Student: How can a binder cover a sheet surface where aromatic and aliphatic side chains lie among charged ones? That is the problem at this site on invasion protein IalB from Novosphingobium.

The target sequence is: MRKLLLLAILALSGTAMARDSLGVFGKWGAFRDPGVPRCYAIAMAEKMPAREQAFQPYFTVGYWPSRGIRGAVHVRLARRLAAGSKVIVSFPEANFALQTGQADAWPVDQTANAGIVAQMRSARSMVVIAKGADGRSFRDRYMLEGAASAMDAAALGCGR

The starting minibinder, of 85 residues, is: DEVELTLPLDPNQPYFTFDVKGKSGKEYVIKIFMVLKRDKDGRKFAFLVYDIYDKDNLDKVLERGVLIVYVPDDQKELKIKIKLQ

Predicted complex (target, then binder):
Amino acid sequence: MRKLLLLAILALSGTAMARDSLGVFGKWGAFRDPGVPRCYAIAMAEKMPAREQAFQPYFTVGYWPSRGIRGAVHVRLARRLAAGSKVIVSFPEANFALQTGQADAWPVDQTANAGIVAQMRSARSMVVIAKGADGRSFRDRYMLEGAASAMDAAALGCGR
Amino acid sequence: DEVELTLPLDPNQPYFTFDVKGKSGKEYVIKIFMVLKRDKDGRKFAFLVYDIYDKDNLDKVLERGVLIVYVPDDQKELKIKIKLQ
């Protein structure tokens, strides 16, 4: 017998959007949330068998014009991190250490952030390497075809 | 804890809101934005970005996700599974 959790679903649709699409480029999408306001490029990590993931991993590059924030990297990791563990984003020609929360990571400073974005524009892929709370290493891989275009669309969507 | 949602594949209806209840009875709101597109080989896919909120605190996103799902051209609906926390 299958468990089917079908509850009272109120599917509401309309044209008054809380979000706009700025385009989809390869496996990267760009979106604008006008109520914040912010724009962002976002990708899902490459599908692995969906085993032992606590969270759905994704990688974003965000723009908040009212705060003067441009190109801010944020990573959602597939698993809760071991305390004090290191998270690395790895490119073929460079690696960057990230500062961490419970299952989130971001660059340690603006120089690292700019370096990561520069690598995303030139590399074919990147891998986020981390250690889970269970002591086991894990990797979230991202293909970068389309990432530069998505970041450009996000920057233009929230210009200035 | 998972919920299955059905989305119409209509380019004029890209945004969806669902009230759902988890196994513990906790209530969530799931907001989904869908973009329909074709890849370079002409294959149709849905690019989905979703946010999950606690129904009692719509200012706080509990989780975000992204799904890319290929769909046949004649399919009118998409069924997806989303993990609840």

Tutor: It has to shield nonpolar surface from water without leaving charges stranded. Every structure and outcome here is computed, with nothing measured.

Student: The first round is I68Q, on binder strand 5. How does it fare?

Tutor: It ranks lower than the starting design. Binder I68 rests against target K27, whereas glutamine only grazes G26, K27 and M44. Lysine has a long hydrocarbon stem, which probably suits isoleucine better than it suits a polar amide. I68 stays.

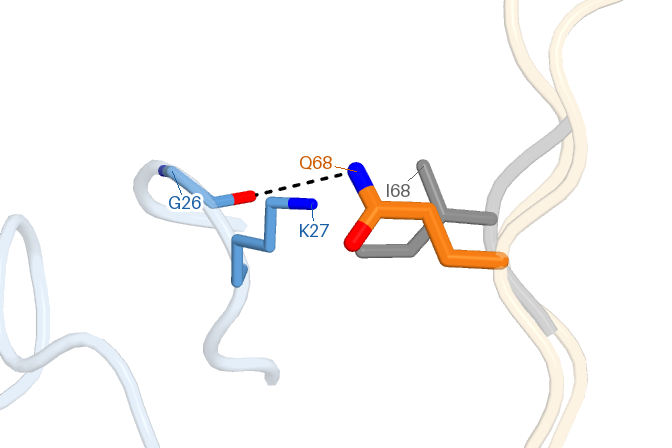
I68Q is shown beside target G26 and K27, with the old side chain gray, the new one orange and target residues blue. Dashes in these pictures mark polar contacts in a single prediction; only those that persist from model to model count as bonds in the text.

Student: What about E2Y, on strand 1?

Tutor: That edit is predicted to be neutral and is not kept. Neither glutamate nor tyrosine makes lasting contact with the target, so the new ring apparently has nothing to cover.

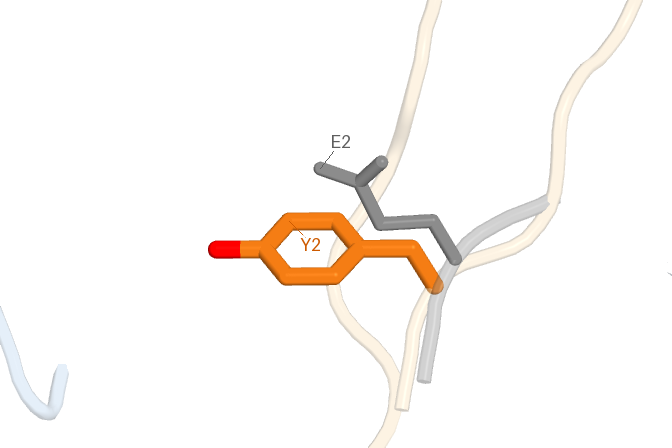
E2Y is shown with no target residue near enough to draw.

Student: And V66L, on strand 5?

Tutor: It ranks far lower, so valine remains. Binder V66 sits against target I42 and M44, and makes a backbone hydrogen bond to Q56. With leucine, the complex has no reliable predicted arrangement. The longer side chain may not fit where the chains approach so closely.

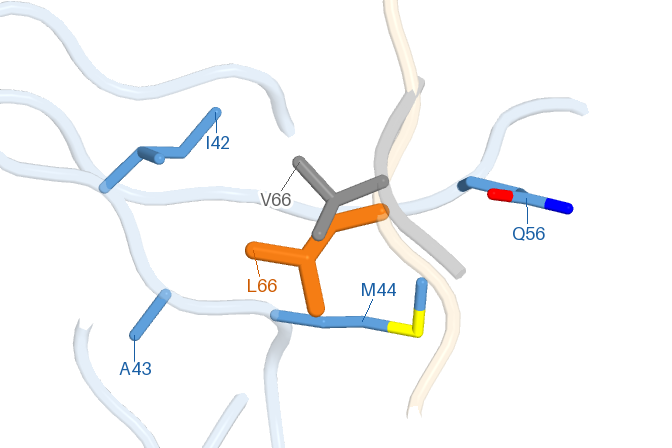
V66L is shown with target I42, A43, M44 and Q56.

Student: What does Y15W do on strand 2?

Tutor: It is predicted to be strongly deleterious and is dropped. Binder Y15 lies against target M17, in a loop, but the tryptophan variant cannot be placed with confidence. The bulkier ring or the missing hydroxyl could be responsible.

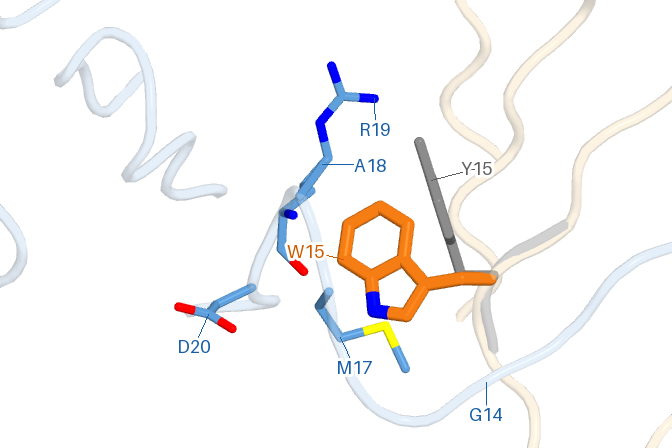
Y15W is laid onto the earlier design's pose, near target M17, A18, R19 and D20.

Student: The next round is K81T, on strand 6.

Tutor: This ranks higher and becomes the best design so far. Neither residue touches the target consistently, so the contacts do not explain the gain. Threonine generally favors strands and might steady the binder's sheet, but that is conjecture.

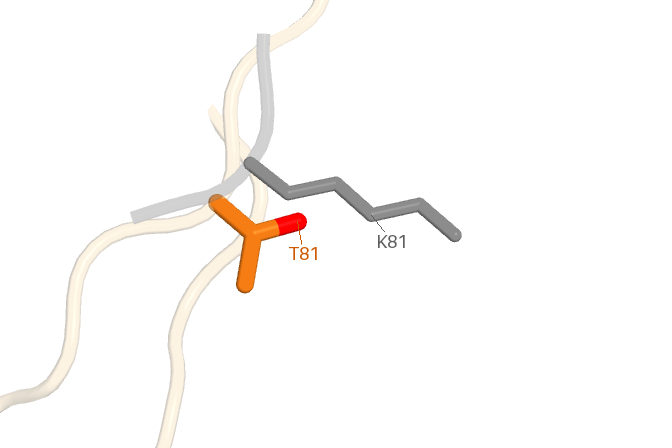
K81T is shown with no target residue within drawing range.

Student: With T81 in place, what comes of F33E on strand 3?

Tutor: The design ranks far lower, and F33 is retained. Its ring lies across target M17, R19, D20, S21 and F31, while glutamate leaves the docking uncertain. A carboxylate might seem a partner for R19, but it probably sacrifices broad packing and brings negative charge near D20.

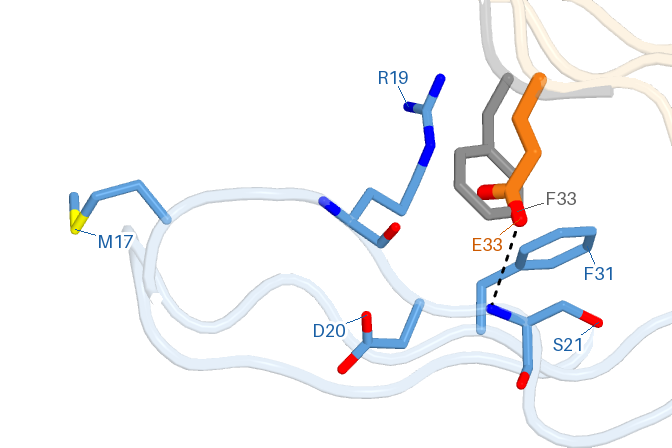
F33E is shown among target M17, R19, D20, S21 and F31.

Student: How does V66I compare with the best design so far?

Tutor: It ranks far lower and is discarded. Binder V66 here touches target I42, M44 and Y58 and keeps its backbone bond to Q56. Isoleucine gives no dependable placement. It preserves valine's branching near the backbone yet fares like leucine, which suggests that the extra carbon is the trouble.

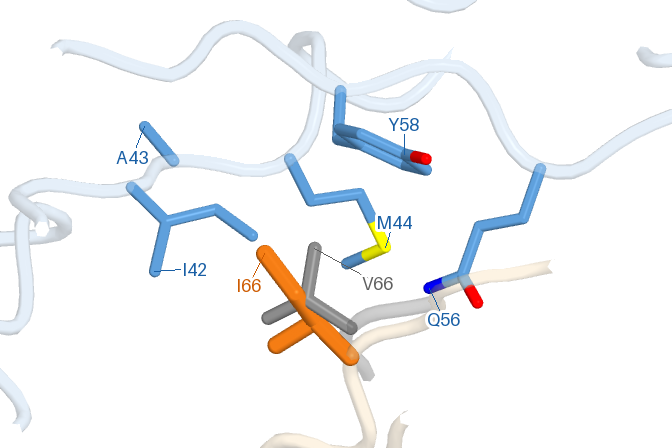
V66I is shown with target I42, A43, M44, Q56 and Y58.

Student: What happens with Y15L?

Tutor: The prediction is strongly deleterious, so tyrosine stays. In this design binder Y15 only brushes target M17 and A18, yet leucine leaves no convincing complex. Such light contacts do not explain so large a loss. Since tryptophan also ranks far lower, tyrosine's particular shape or hydroxyl may matter.

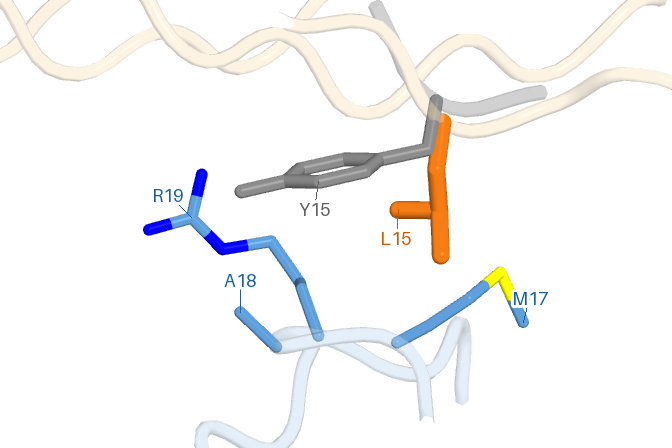
Y15L is overlaid on the earlier design's pose, beside target M17, A18 and R19.

Student: And D51G, on strand 4?

Tutor: It ranks far lower and is not carried forward. Binder D51 forms a salt bridge with target R19, and with glycine the binder's position becomes uncertain. Glycine removes the charge partner and may also loosen the strand, and this round cannot separate those effects.

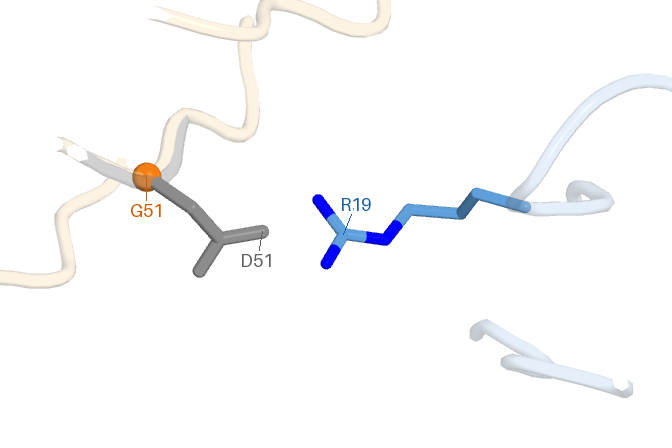
D51G is laid onto the earlier design's pose, next to target R19.

Student: What is the outcome of K37V, on strand 3?

Tutor: It is predicted to be strongly deleterious, and lysine stays. Binder K37 leans on target V24, whereas the valine variant has no trustworthy pose. Valine may be too short to replace lysine's stem. It also lacks the amine that can donate a hydrogen bond, and K37 does bond to the V24 backbone in the starting model.

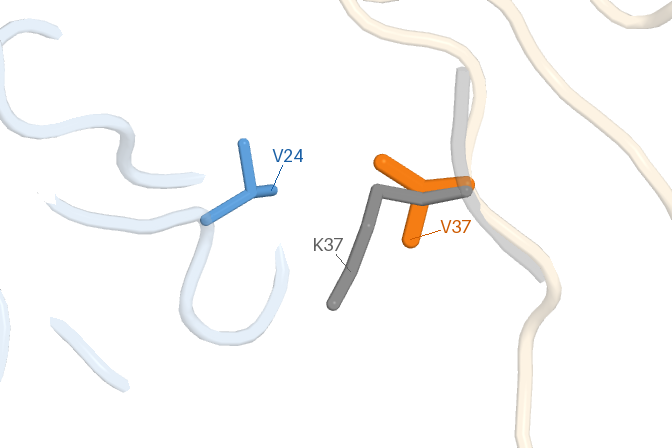
K37V is superimposed on the earlier design's pose, with target V24.

Student: How about K83L, on strand 6?

Tutor: That is predicted to be beneficial, and it joins K81T in the best design so far. Binder K83 hydrogen bonds to the backbone of target Q53 and touches A54. Leucine instead nestles against Q53 and F55, so nonpolar contact with this loop seems worth more than the bond. Elsewhere, binder Y15 gains a hydrogen bond to the target R19 backbone, while binder V35 loses contact with target F31.

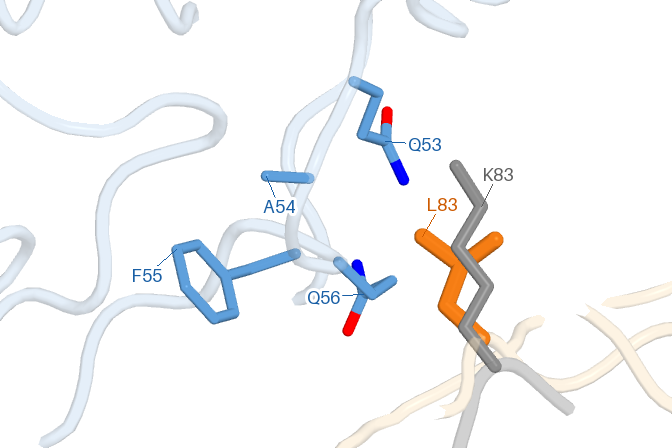
K83L is shown with target Q53, A54, F55 and Q56.

Student: From that design, the next round makes F47I on strand 4.

Tutor: The result ranks far lower, so F47 remains. Its ring spans target V24, W28, G29, F31 and I42, and isoleucine yields no credible docking. Being hydrophobic is apparently not enough here: a broad, flat ring probably covers these strands in a way a smaller, branched chain cannot.

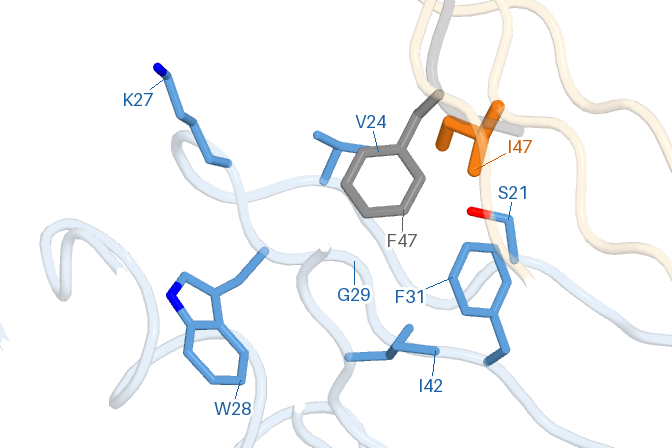
F47I is shown among target V24, W28, G29, F31 and I42.

Student: What does R64F bring on strand 5?

Tutor: It ranks higher and is added to the best design so far. Binder R64 touches target Y58 but sits near R19 and R38, which share its positive charge. Phenylalanine settles against target Y40, I42 and Y58, plausibly relieving repulsion while covering a nonpolar patch. Binder L67 and I68 also pick up contacts with target Q56 and M44 respectively, though binder Y15 loses its contact with A18.

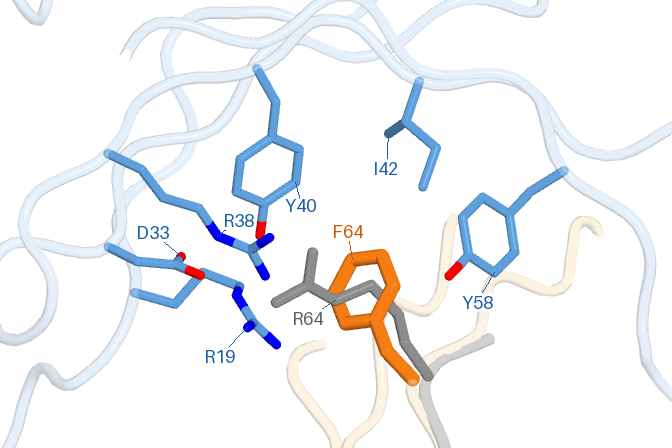
R64F is shown with target R19, R38, Y40, I42 and Y58.

Student: And D51W?

Tutor: This edit is predicted to be strongly deleterious, and aspartate is kept. Tryptophan cannot make the salt bridge to target R19, and no well-defined complex emerges. With both tiny glycine and bulky tryptophan ranking far lower, the lost charge is the simplest shared explanation.

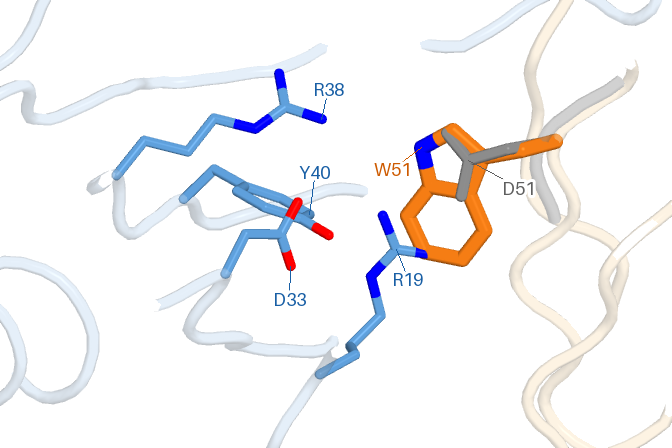
D51W is laid onto the earlier design's pose, near target R19, D33, R38 and Y40.

Student: Where does F64W rank?

Tutor: Far lower, so it is set aside. Tryptophan keeps phenylalanine's contacts with target Y40, I42 and Y58, reaches R38 and T60, and hydrogen bonds to Y58. Binder V66, however, loses contact with target Y58. The larger ring may disturb its neighbor's fit, though the contacts do not fully explain the size of the drop.

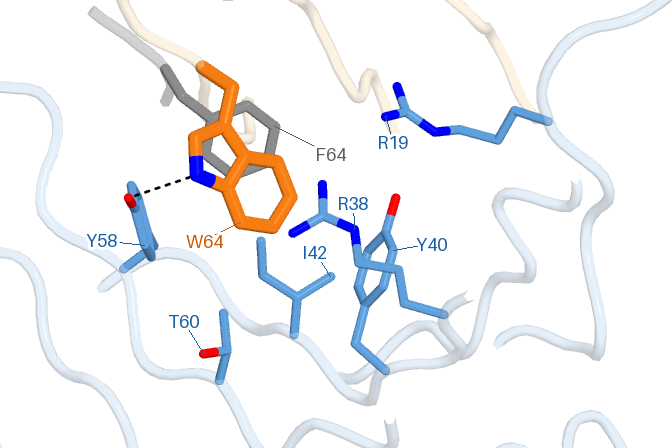
F64W is shown with target R38, Y40, I42, Y58 and T60.

Student: Which design is best overall?

Tutor: The one carrying K81T+K83L+R64F. It ranks far higher than the start, and its interface is predicted with confidence.

Its sequence is: DEVELTLPLDPNQPYFTFDVKGKSGKEYVIKIFMVLKRDKDGRKFAFLVYDIYDKDNLDKVLEFGVLIVYVPDDQKELKITILLQ

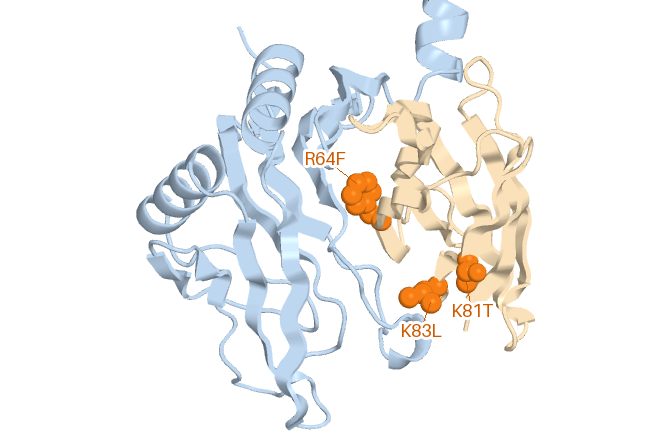
The whole final complex is shown with the target pale blue, the binder pale orange and the side chains changed by K81T+K83L+R64F as orange spheres.

Student: So what does this target want from a binder?

Tutor: The predictions favor a sheet with closely fitted nonpolar side chains. Binder F33 and F47 cover the region around target F31, while binder F64 and V66 cover the region around target I42 and Y58. Around them, the favored binder residues are isoleucine at 68 against target K27 and M44, leucine at 83 against F55, tyrosine at 15 by M17 and R19, and lysine at 37 over V24. Threonine is preferred to lysine at binder position 81, for no reason the contacts reveal.

The modelled charges are complementary too: binder D51 pairs with target R19, and binder E63, which no edit tests, pairs with R76. The predictions argue against removing the acid at binder position 51, putting one at 33, or keeping arginine at 64. They also disfavor trading the rings at 15 and 47 for aliphatic chains, and going larger than tyrosine at 15, phenylalanine at 64 or valine at 66.